# Mutations in an antibody Fv modelled against a betaproteobacterial thioredoxin

Target, thioredoxin from Betaproteobacteria: MPPSPRPFSVICLCAEWCPTCREYQFVFRQVGQAFPNLRFRWLDIEIDTEAVGDLDIENFPTLLIHRESSVLFYGVMRPMTENLVRLLEHISGFSTAECHDYIRASSMHRQWQTSPEIRHLVELISRDDK

Starting Fv: VH: QVQLVQSGAEVKKPGSSVKVSCKASGYTFTDYILNWVRQAPGQGLEWMGWIIPLNNFKYYNPKFKGRVTITADKSTSTAYMELSSLRSEDTAVYYCARLMESPALGYWGQGTTVTVSS VL: DIVMTQSPDSLAVSLGERATINCRSSQSLVNSDGDNALEWYQQKPGQPPKLLIYKASNRFSGVPDRFSGSGSGTDFTLTISSLQAEDVAVYYCFHSYTGSRTFGGGTKVEIK

Structure prediction before any mutation:
Amino acid sequence: MPPSPRPFSVICLCAEWCPTCREYQFVFRQVGQAFPNLRFRWLDIEIDTEAVGDLDIENFPTLLIHRESSVLFYGVMRPMTENLVRLLEHISGFSTAECHDYIRASSMHRQWQTSPEIRHLVELISRDDK
Amino acid sequence: QVQLVQSGAEVKKPGSSVKVSCKASGYTFTDYILNWVRQAPGQGLEWMGWIIPLNNFKYYNPKFKGRVTITADKSTSTAYMELSSLRSEDTAVYYCARLMESPALGYWGQGTTVTVSS
Amino acid sequence: DIVMTQSPDSLAVSLGERATINCRSSQSLVNSDGDNALEWYQQKPGQPPKLLIYKASNRFSGVPDRFSGSGSGTDFTLTISSLQAEDVAVYYCFHSYTGSRTFGGGTKVEIK
Repeated sequence: MPPSPRPFSVICLCAEWCPTCREYQFVFRQVGQAFPNLRFRWLDIEIDTEAVGDLDIENFPTLLIHRESSVLFYGVMRPMTENLVRLLEHISGFSTAECHDYIRASSMHRQWQTSPEIRHLVELISRDDK
Repeated sequence: QVQLVQSGAEVKKPGSSVKVSCKASGYTFTDYILNWVRQAPGQGLEWMGWIIPLNNFKYYNPKFKGRVTITADKSTSTAYMELSSLRSEDTAVYYCARLMESPALGYWGQGTTVTVSS
Repeated sequence: DIVMTQSPDSLAVSLGERATINCRSSQSLVNSDGDNALEWYQQKPGQPPKLLIYKASNRFSGVPDRFSGSGSGTDFTLTISSLQAEDVAVYYCFHSYTGSRTFGGGTKVEIK
């Protein structure tokens, strides 16, 4: 039997000094309770420096969804639970083949795969996520 | 001690609406998702939806979308489930239930019997 | 949606004997932590459901040792090692794997 694909990781990049981040953190945690098939991780850019490195994130909250090197979402997420939940419903059942198609579905999705900044972030987060 | 206390039994006519309450105590109301589950006489359990009380975000079983409204009032630590356009098959016991630290439904209300008859 | 299939629909067991209830899901319930997002509930007549087992095999607080859960992935079992009179109930499996939730159809356990 081939091994099961790793779960998707849902990562919120934020800073405690940002009021929007402080409010969103509690919602993010509760959404994580509702989707235990997905791995939820909250990273503070000033505390979790090993995971985010020197990346200059100017807008918060920034959401990253990935599995291994495949990036399913990267961008500023308005702190609306409906947008997050809708996205998670869409991806949560993806097979390896469906994920492969999804990350190539548009120029934006393809850009996430090739952006040096996003790829470096994924590498650091994955290395720290042990 | 976690408690979920539901409103009393209701008898309703077809076409009307019912609103069942679930008052929570013994924990921080906004920290946990609440679910609604129903059971028709002699039938199994049926999940209806859940709510994040912190921001009133609702997630519904598609079977009930359009007729069910789940809400929460943070000031009274009370969740509500309203079912509209009632039919005889909506006769059931309605339960609220809270997650544990894991997503299991560890704490249940006592149930509210709703009878729909002419 | 994840389909939860219980068997049997009903079960008659002599006092002190073993009762075995099966639950199958249409897809794996192994979550991101490696735990199975599968629960068992007991419902006695006129009462709300009561959590027995979570994460497929963990007994909830106050649940007697005669109740055990096993299995992983898509196939799960609830076992009552020595049936007592107070165990007459309907037993439901339930998944908490994703945003949607689904109960199995239930298994009525009676004394033979």

The site comprised a helical face (F26 to A34, and T81 to E89), the loop from F35 to L38, and neighbouring P7 and R39. Binder residues are prefixed VH or VL and numbered sequentially along each chain; unprefixed residues belong to the target. All structures and binding effects were model predictions, and experiments might show otherwise.

## VH I33→F, VH N55→D and VL Y97→K

Predicted engagement of the target waned with these mutations relative to the starting Fv, which remained the running best. VH F33 in CDR-H1 added packing against Q33 and A34. In CDR-H2, VH D55 kept the hydrogen bond to T81 but lost contact with V27. VL K97 in CDR-L3 preserved the tyrosine's contacts with N37. No single cause was evident.

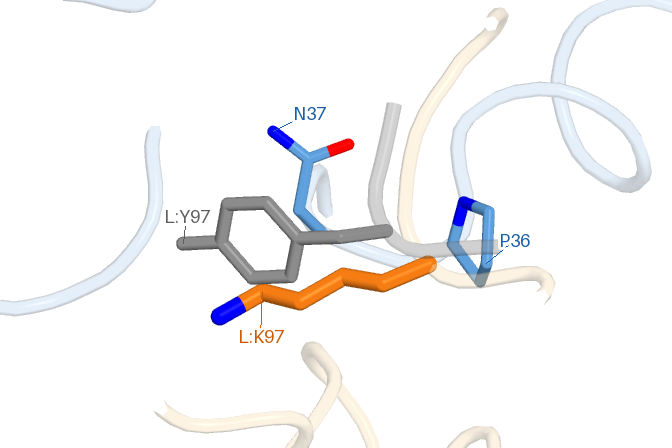
VL Y97→K beside P36 and N37, with the old side chain gray, the new one orange and target residues blue. Here and below, any dashes link polar atoms that lie close in one sampled model; the description keeps to bonds found in a majority of the models.

## VH Y32→L, VH L54→A and VH Y59→K

Predicted binding after these mutations was far worse than that of the running best, and no reliable pose emerged. VH Y32 had only grazed Q30, whereas VH L54 had packed against F26, and VH Y59 had lain against V85 and hydrogen-bonded to E89. Removing both CDR-H2 packing side chains plausibly undermined the interface.

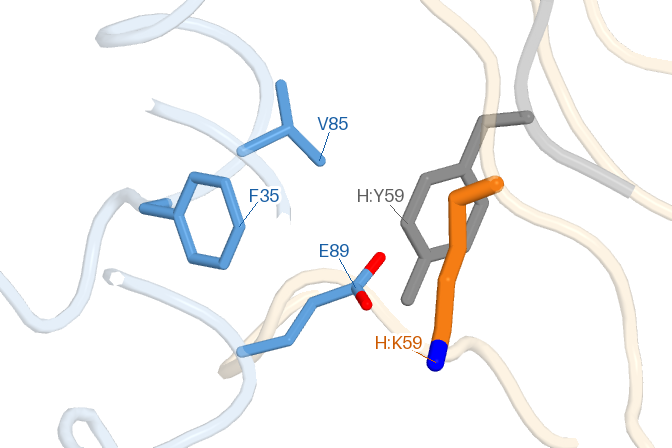
VH Y59→K with F35, V85 and E89.

## VH N55→A and VL T98→P

This pair yielded a binder predicted to grip the target less firmly than the running best. VH A55 still touched V27 but could not hydrogen-bond to T81. VL P98 remained marginal to the interface, yet neighbouring VL Y97 lost its backbone hydrogen bond to N37, perhaps because proline constrained CDR-L3.

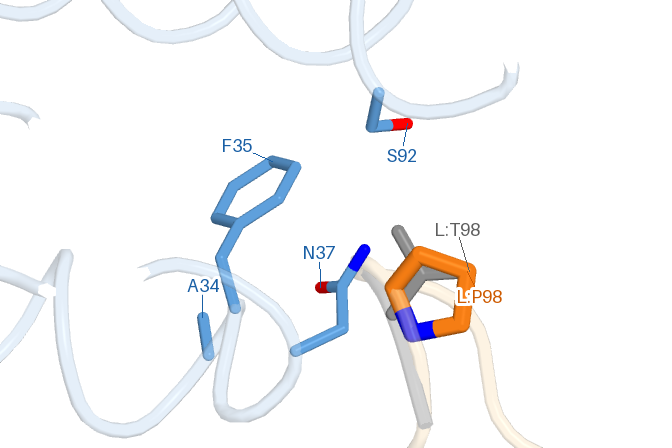
VL T98→P with A34, F35, N37 and S92.

## VL S32→V and VL T98→N

Introduced into the running best, these mutations produced a predicted gain in binding and were carried forward. In CDR-L1, VL V32 gave up the serine's side-chain hydrogen bonds to the P36 and L38 backbone, kept the main-chain bond to P36 and extended its packing to N37. VL N98 made only glancing contact. Elsewhere, VH W50 gained F35 and V85, and VH I52 gained V31, although VH P103 left P36. The broader hydrophobic contact may have accounted for the gain.

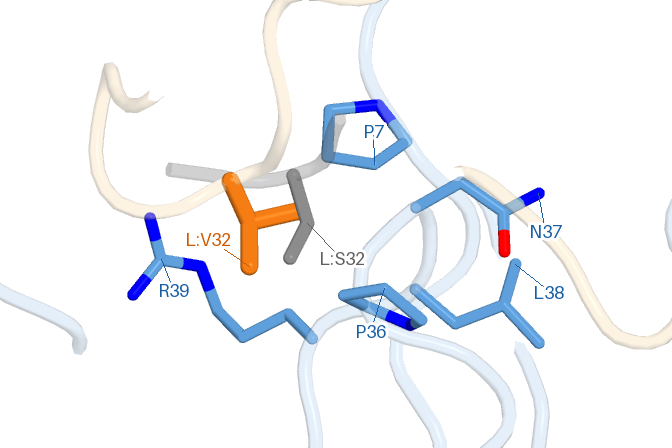
VL S32→V with P7 and P36 to R39.

## VH Y32→G and VH N55→L

Modelled engagement by this variant waned sharply. VH G32 gained a backbone hydrogen bond to Q30, but glycine may have loosened CDR-H1. VH N55 had packed against V27 and M80 in the running best, and leucine retained only V27. VH W50 lost V85, VH F57 lost V27, and a salt bridge from VH K65 to E89 disappeared.

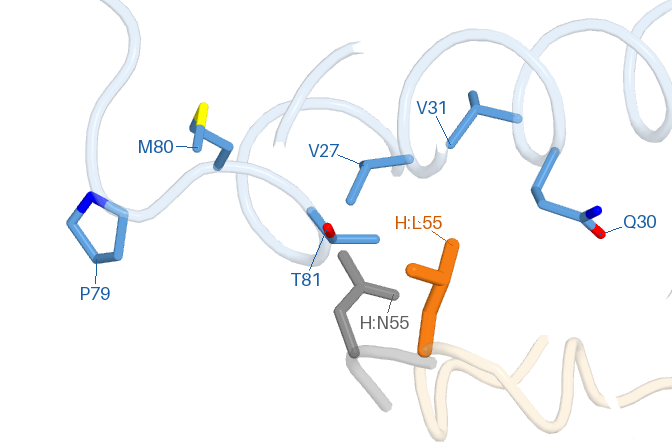
VH N55→L with V27, Q30, V31 and P79 to T81.

## VH N55→Q and VH K58→R

Computed binding after these mutations was worse than that of the running best. The longer VH Q55 hydrogen-bonded to P79 and T81 but left M80. VH R58 did not reproduce the lysine's salt bridge to E82, and the bridge from VH K65 to E89 also went. The new hydrogen bonds apparently did not compensate.

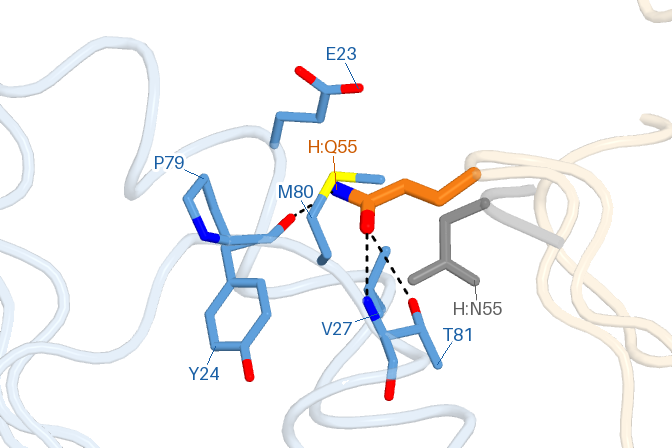
VH N55→Q with E23, Y24, V27 and P79 to T81.

## VH L54→P, VH K58→R and VL S96→I

These mutations yielded a binder expected to hold the target far less firmly than the running best. VH P54 abandoned the leucine's packing against F26 and V27, and VH R58 again missed E82. VL I96 gained contact with P36, but the pose shifted, bringing CDR-H1 onto Q33 while VH W50 left F35 and V85. Disruption of the CDR-H2 hydrophobic surface was a likely contributor.

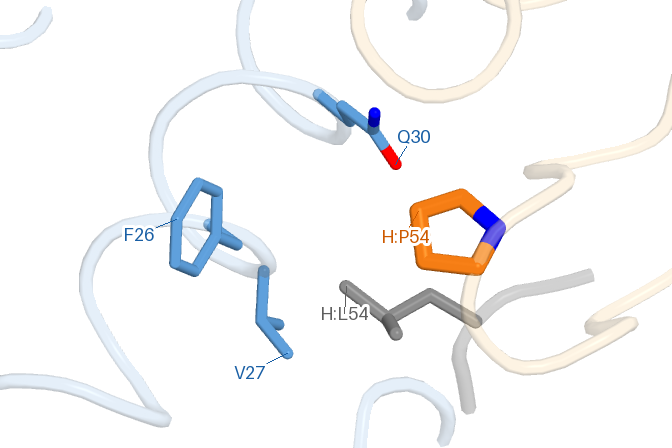
VH L54→P with F26, V27 and Q30.

## VL V32→S and VL G99→L

In the running best, this pair produced a large predicted loss in binding. VL S32 recovered its side-chain hydrogen bonds but lost N37 packing and the main-chain bond to P36. VL L99 packed against A34, F35 and E89, where glycine had made little contact. Meanwhile, VH W50 lost F35 and V85, and VH I52 lost V31, suggesting that leucine competed with the tryptophan for space.

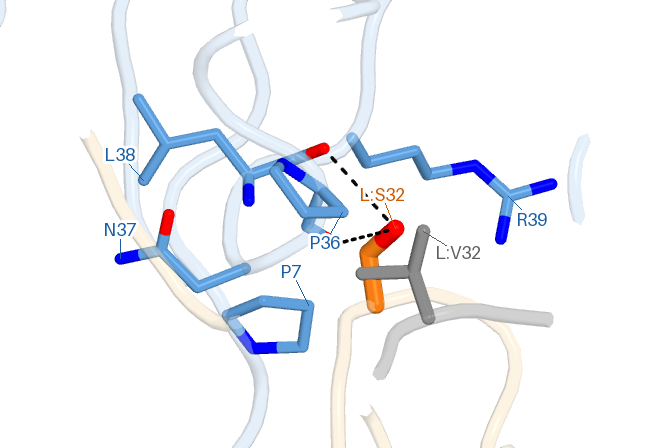
VL V32→S with P7 and P36 to R39.

## VL S96→F and VL G99→I

Predicted engagement by this double mutant waned. VL F96, like serine, only brushed P36. VL I99 packed against F35 and formed a backbone hydrogen bond with A34, but VH W50 and VH I52 lost the same contacts as in the preceding design. This again suggested crowding at VL position 99.

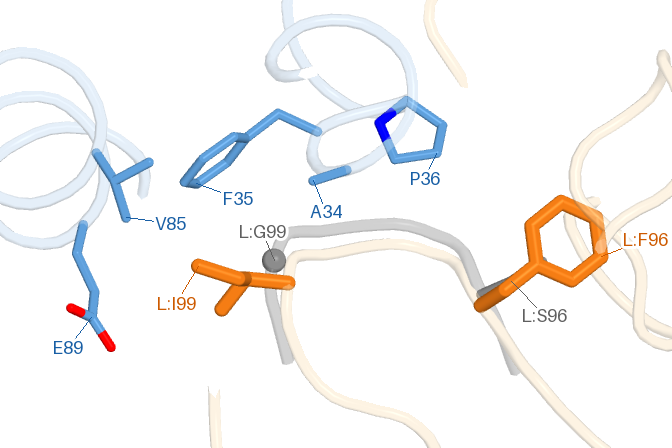
VL G99→I and VL S96→F with A34, F35, P36, V85 and E89.

## VH L54→N, VH S102→D and VL V32→I

Modelled binding after these mutations was much worse than that of the running best. Polar VH N54 kept F26 but lost V27, and it probably suited this nonpolar patch poorly. VH D102 in CDR-H3, like serine, made no stable contact. VL I32 resembled valine but lost N37. Packing against F35 and V31 also lapsed.

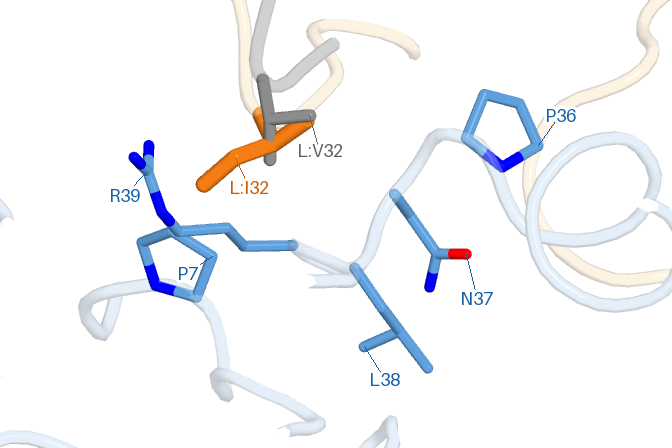
VL V32→I with P7 and P36 to R39.

## VH N55→D, VL N31→D and VL V32→S

This combination yielded a binder predicted to grip more firmly, and it became the running best. VH D55 kept V27 and exchanged M80 packing for a hydrogen bond to T81. VL D31 packed against P36 as asparagine had. VL S32 lost N37 but hydrogen-bonded to the P36 and L38 backbone while retaining its main-chain bond. VH Y59 regained its hydrogen bond to E89, and VH W50 stayed on F35.

These polar contacts may have outweighed packing lost at V85, V31 and V27. However, VH N55→D and VL V32→S had each appeared in a design predicted to be weaker, so their value probably depended on context.

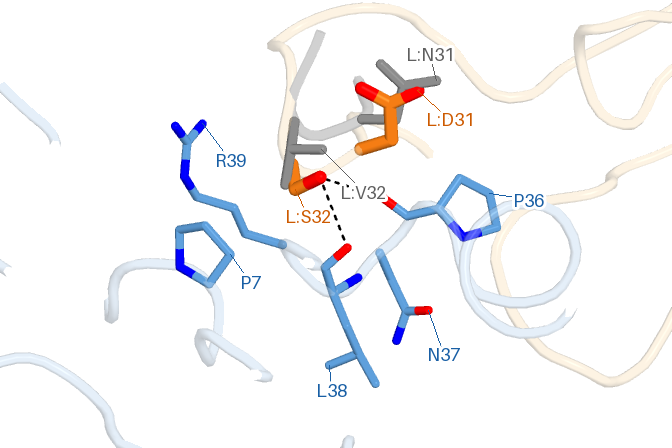
VL V32→S and VL N31→D with P7 and P36 to R39.

## VH D31→H and VL Y97→N

Added to the running best, these mutations produced a computed loss in binding. VH H31 gained a backbone hydrogen bond to R29, which aspartate had only skimmed. VL N97 still packed against N37 but lost the backbone bond to it. Adjacent CDR-L3 residues formed new hydrogen bonds, while VH W50 left F35, suggesting an unfavourable rearrangement.

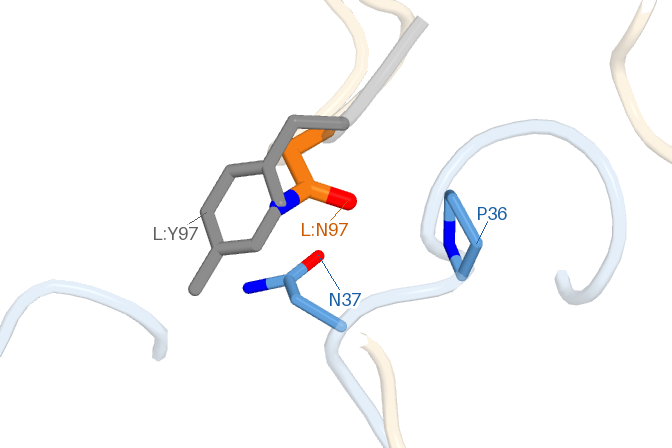
VL Y97→N with P36 and N37.

## VH Y59→H and VH M100→T

Predicted engagement by this variant declined. VH H59 preserved the hydrogen bond to E89 but not the packing against V85 and E89, suggesting that the larger ring mattered. VH T100 lost the methionine's faint contact with Q33. CDR-H1 gained contacts with Q33, while those from VH W50 to F35 and from CDR-L1 to P36 diminished.

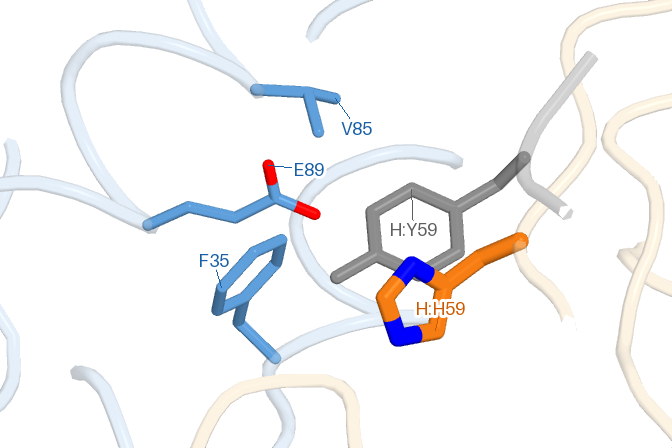
VH Y59→H with F35, V85 and E89.

## VL S32→Y and VL G99→R

Predicted binding after this pair was worse than that of the running best. VL Y32 reached R6, F8, S9 and D129 but gave up the serine's hydrogen bonds to P36 and L38. VL R99 packed against F35 and formed a salt bridge with E89, while VH W50 lost F35 and VH Y59 lost V85 and its bond to E89. The larger side chains appeared to displace existing contacts.

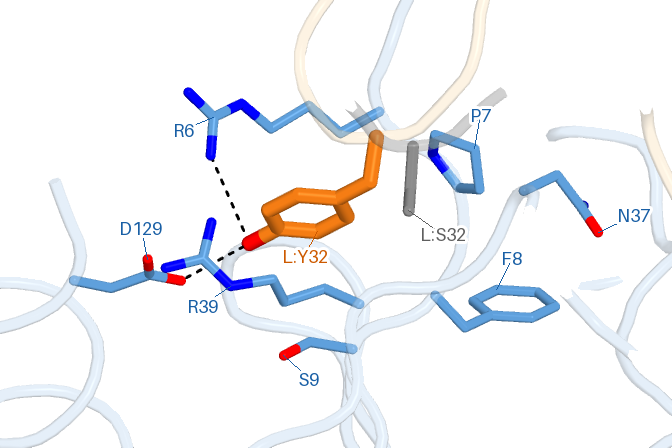
VL S32→Y with R6 to S9, N37, R39 and D129.

## Final design and preferences of the site

The best design carried VH N55→D, VL N31→D and VL T98→N, with VL position 32 back at serine. It was predicted to bind better than the starting Fv, with a confidently modelled interface.

Final Fv: VH: QVQLVQSGAEVKKPGSSVKVSCKASGYTFTDYILNWVRQAPGQGLEWMGWIIPLDNFKYYNPKFKGRVTITADKSTSTAYMELSSLRSEDTAVYYCARLMESPALGYWGQGTTVTVSS VL: DIVMTQSPDSLAVSLGERATINCRSSQSLVDSDGDNALEWYQQKPGQPPKLLIYKASNRFSGVPDRFSGSGSGTDFTLTISSLQAEDVAVYYCFHSYNGSRTFGGGTKVEIK

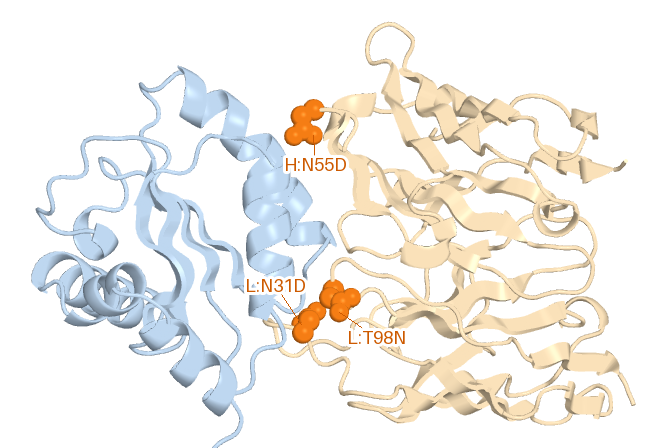
The final complex, with the target pale blue, the binder pale orange and side chains differing from the start as orange spheres.

Because mutations were always combined, preferences at single positions remained inferences. On the helical face, the predictions favoured hydrophobic and aromatic side chains: VH L54 against F26 and V27, VH I52 against Q30, VH W50 against A34 and F35, and VH F57 and VH Y59 around V85, with the tyrosine also bonding to E89. A short polar residue at VH position 55 suited the edge beside T81.

Along P36 to R39, the predictions favoured backbone hydrogen bonding, with serine or valine at VL position 32 and VL Y97 paired with N37. They disfavoured bulk in place of VL G99, replacement of VH L54 or VH Y59, arginine in place of VH K58, and new contacts made at the expense of VH W50 packing against F35.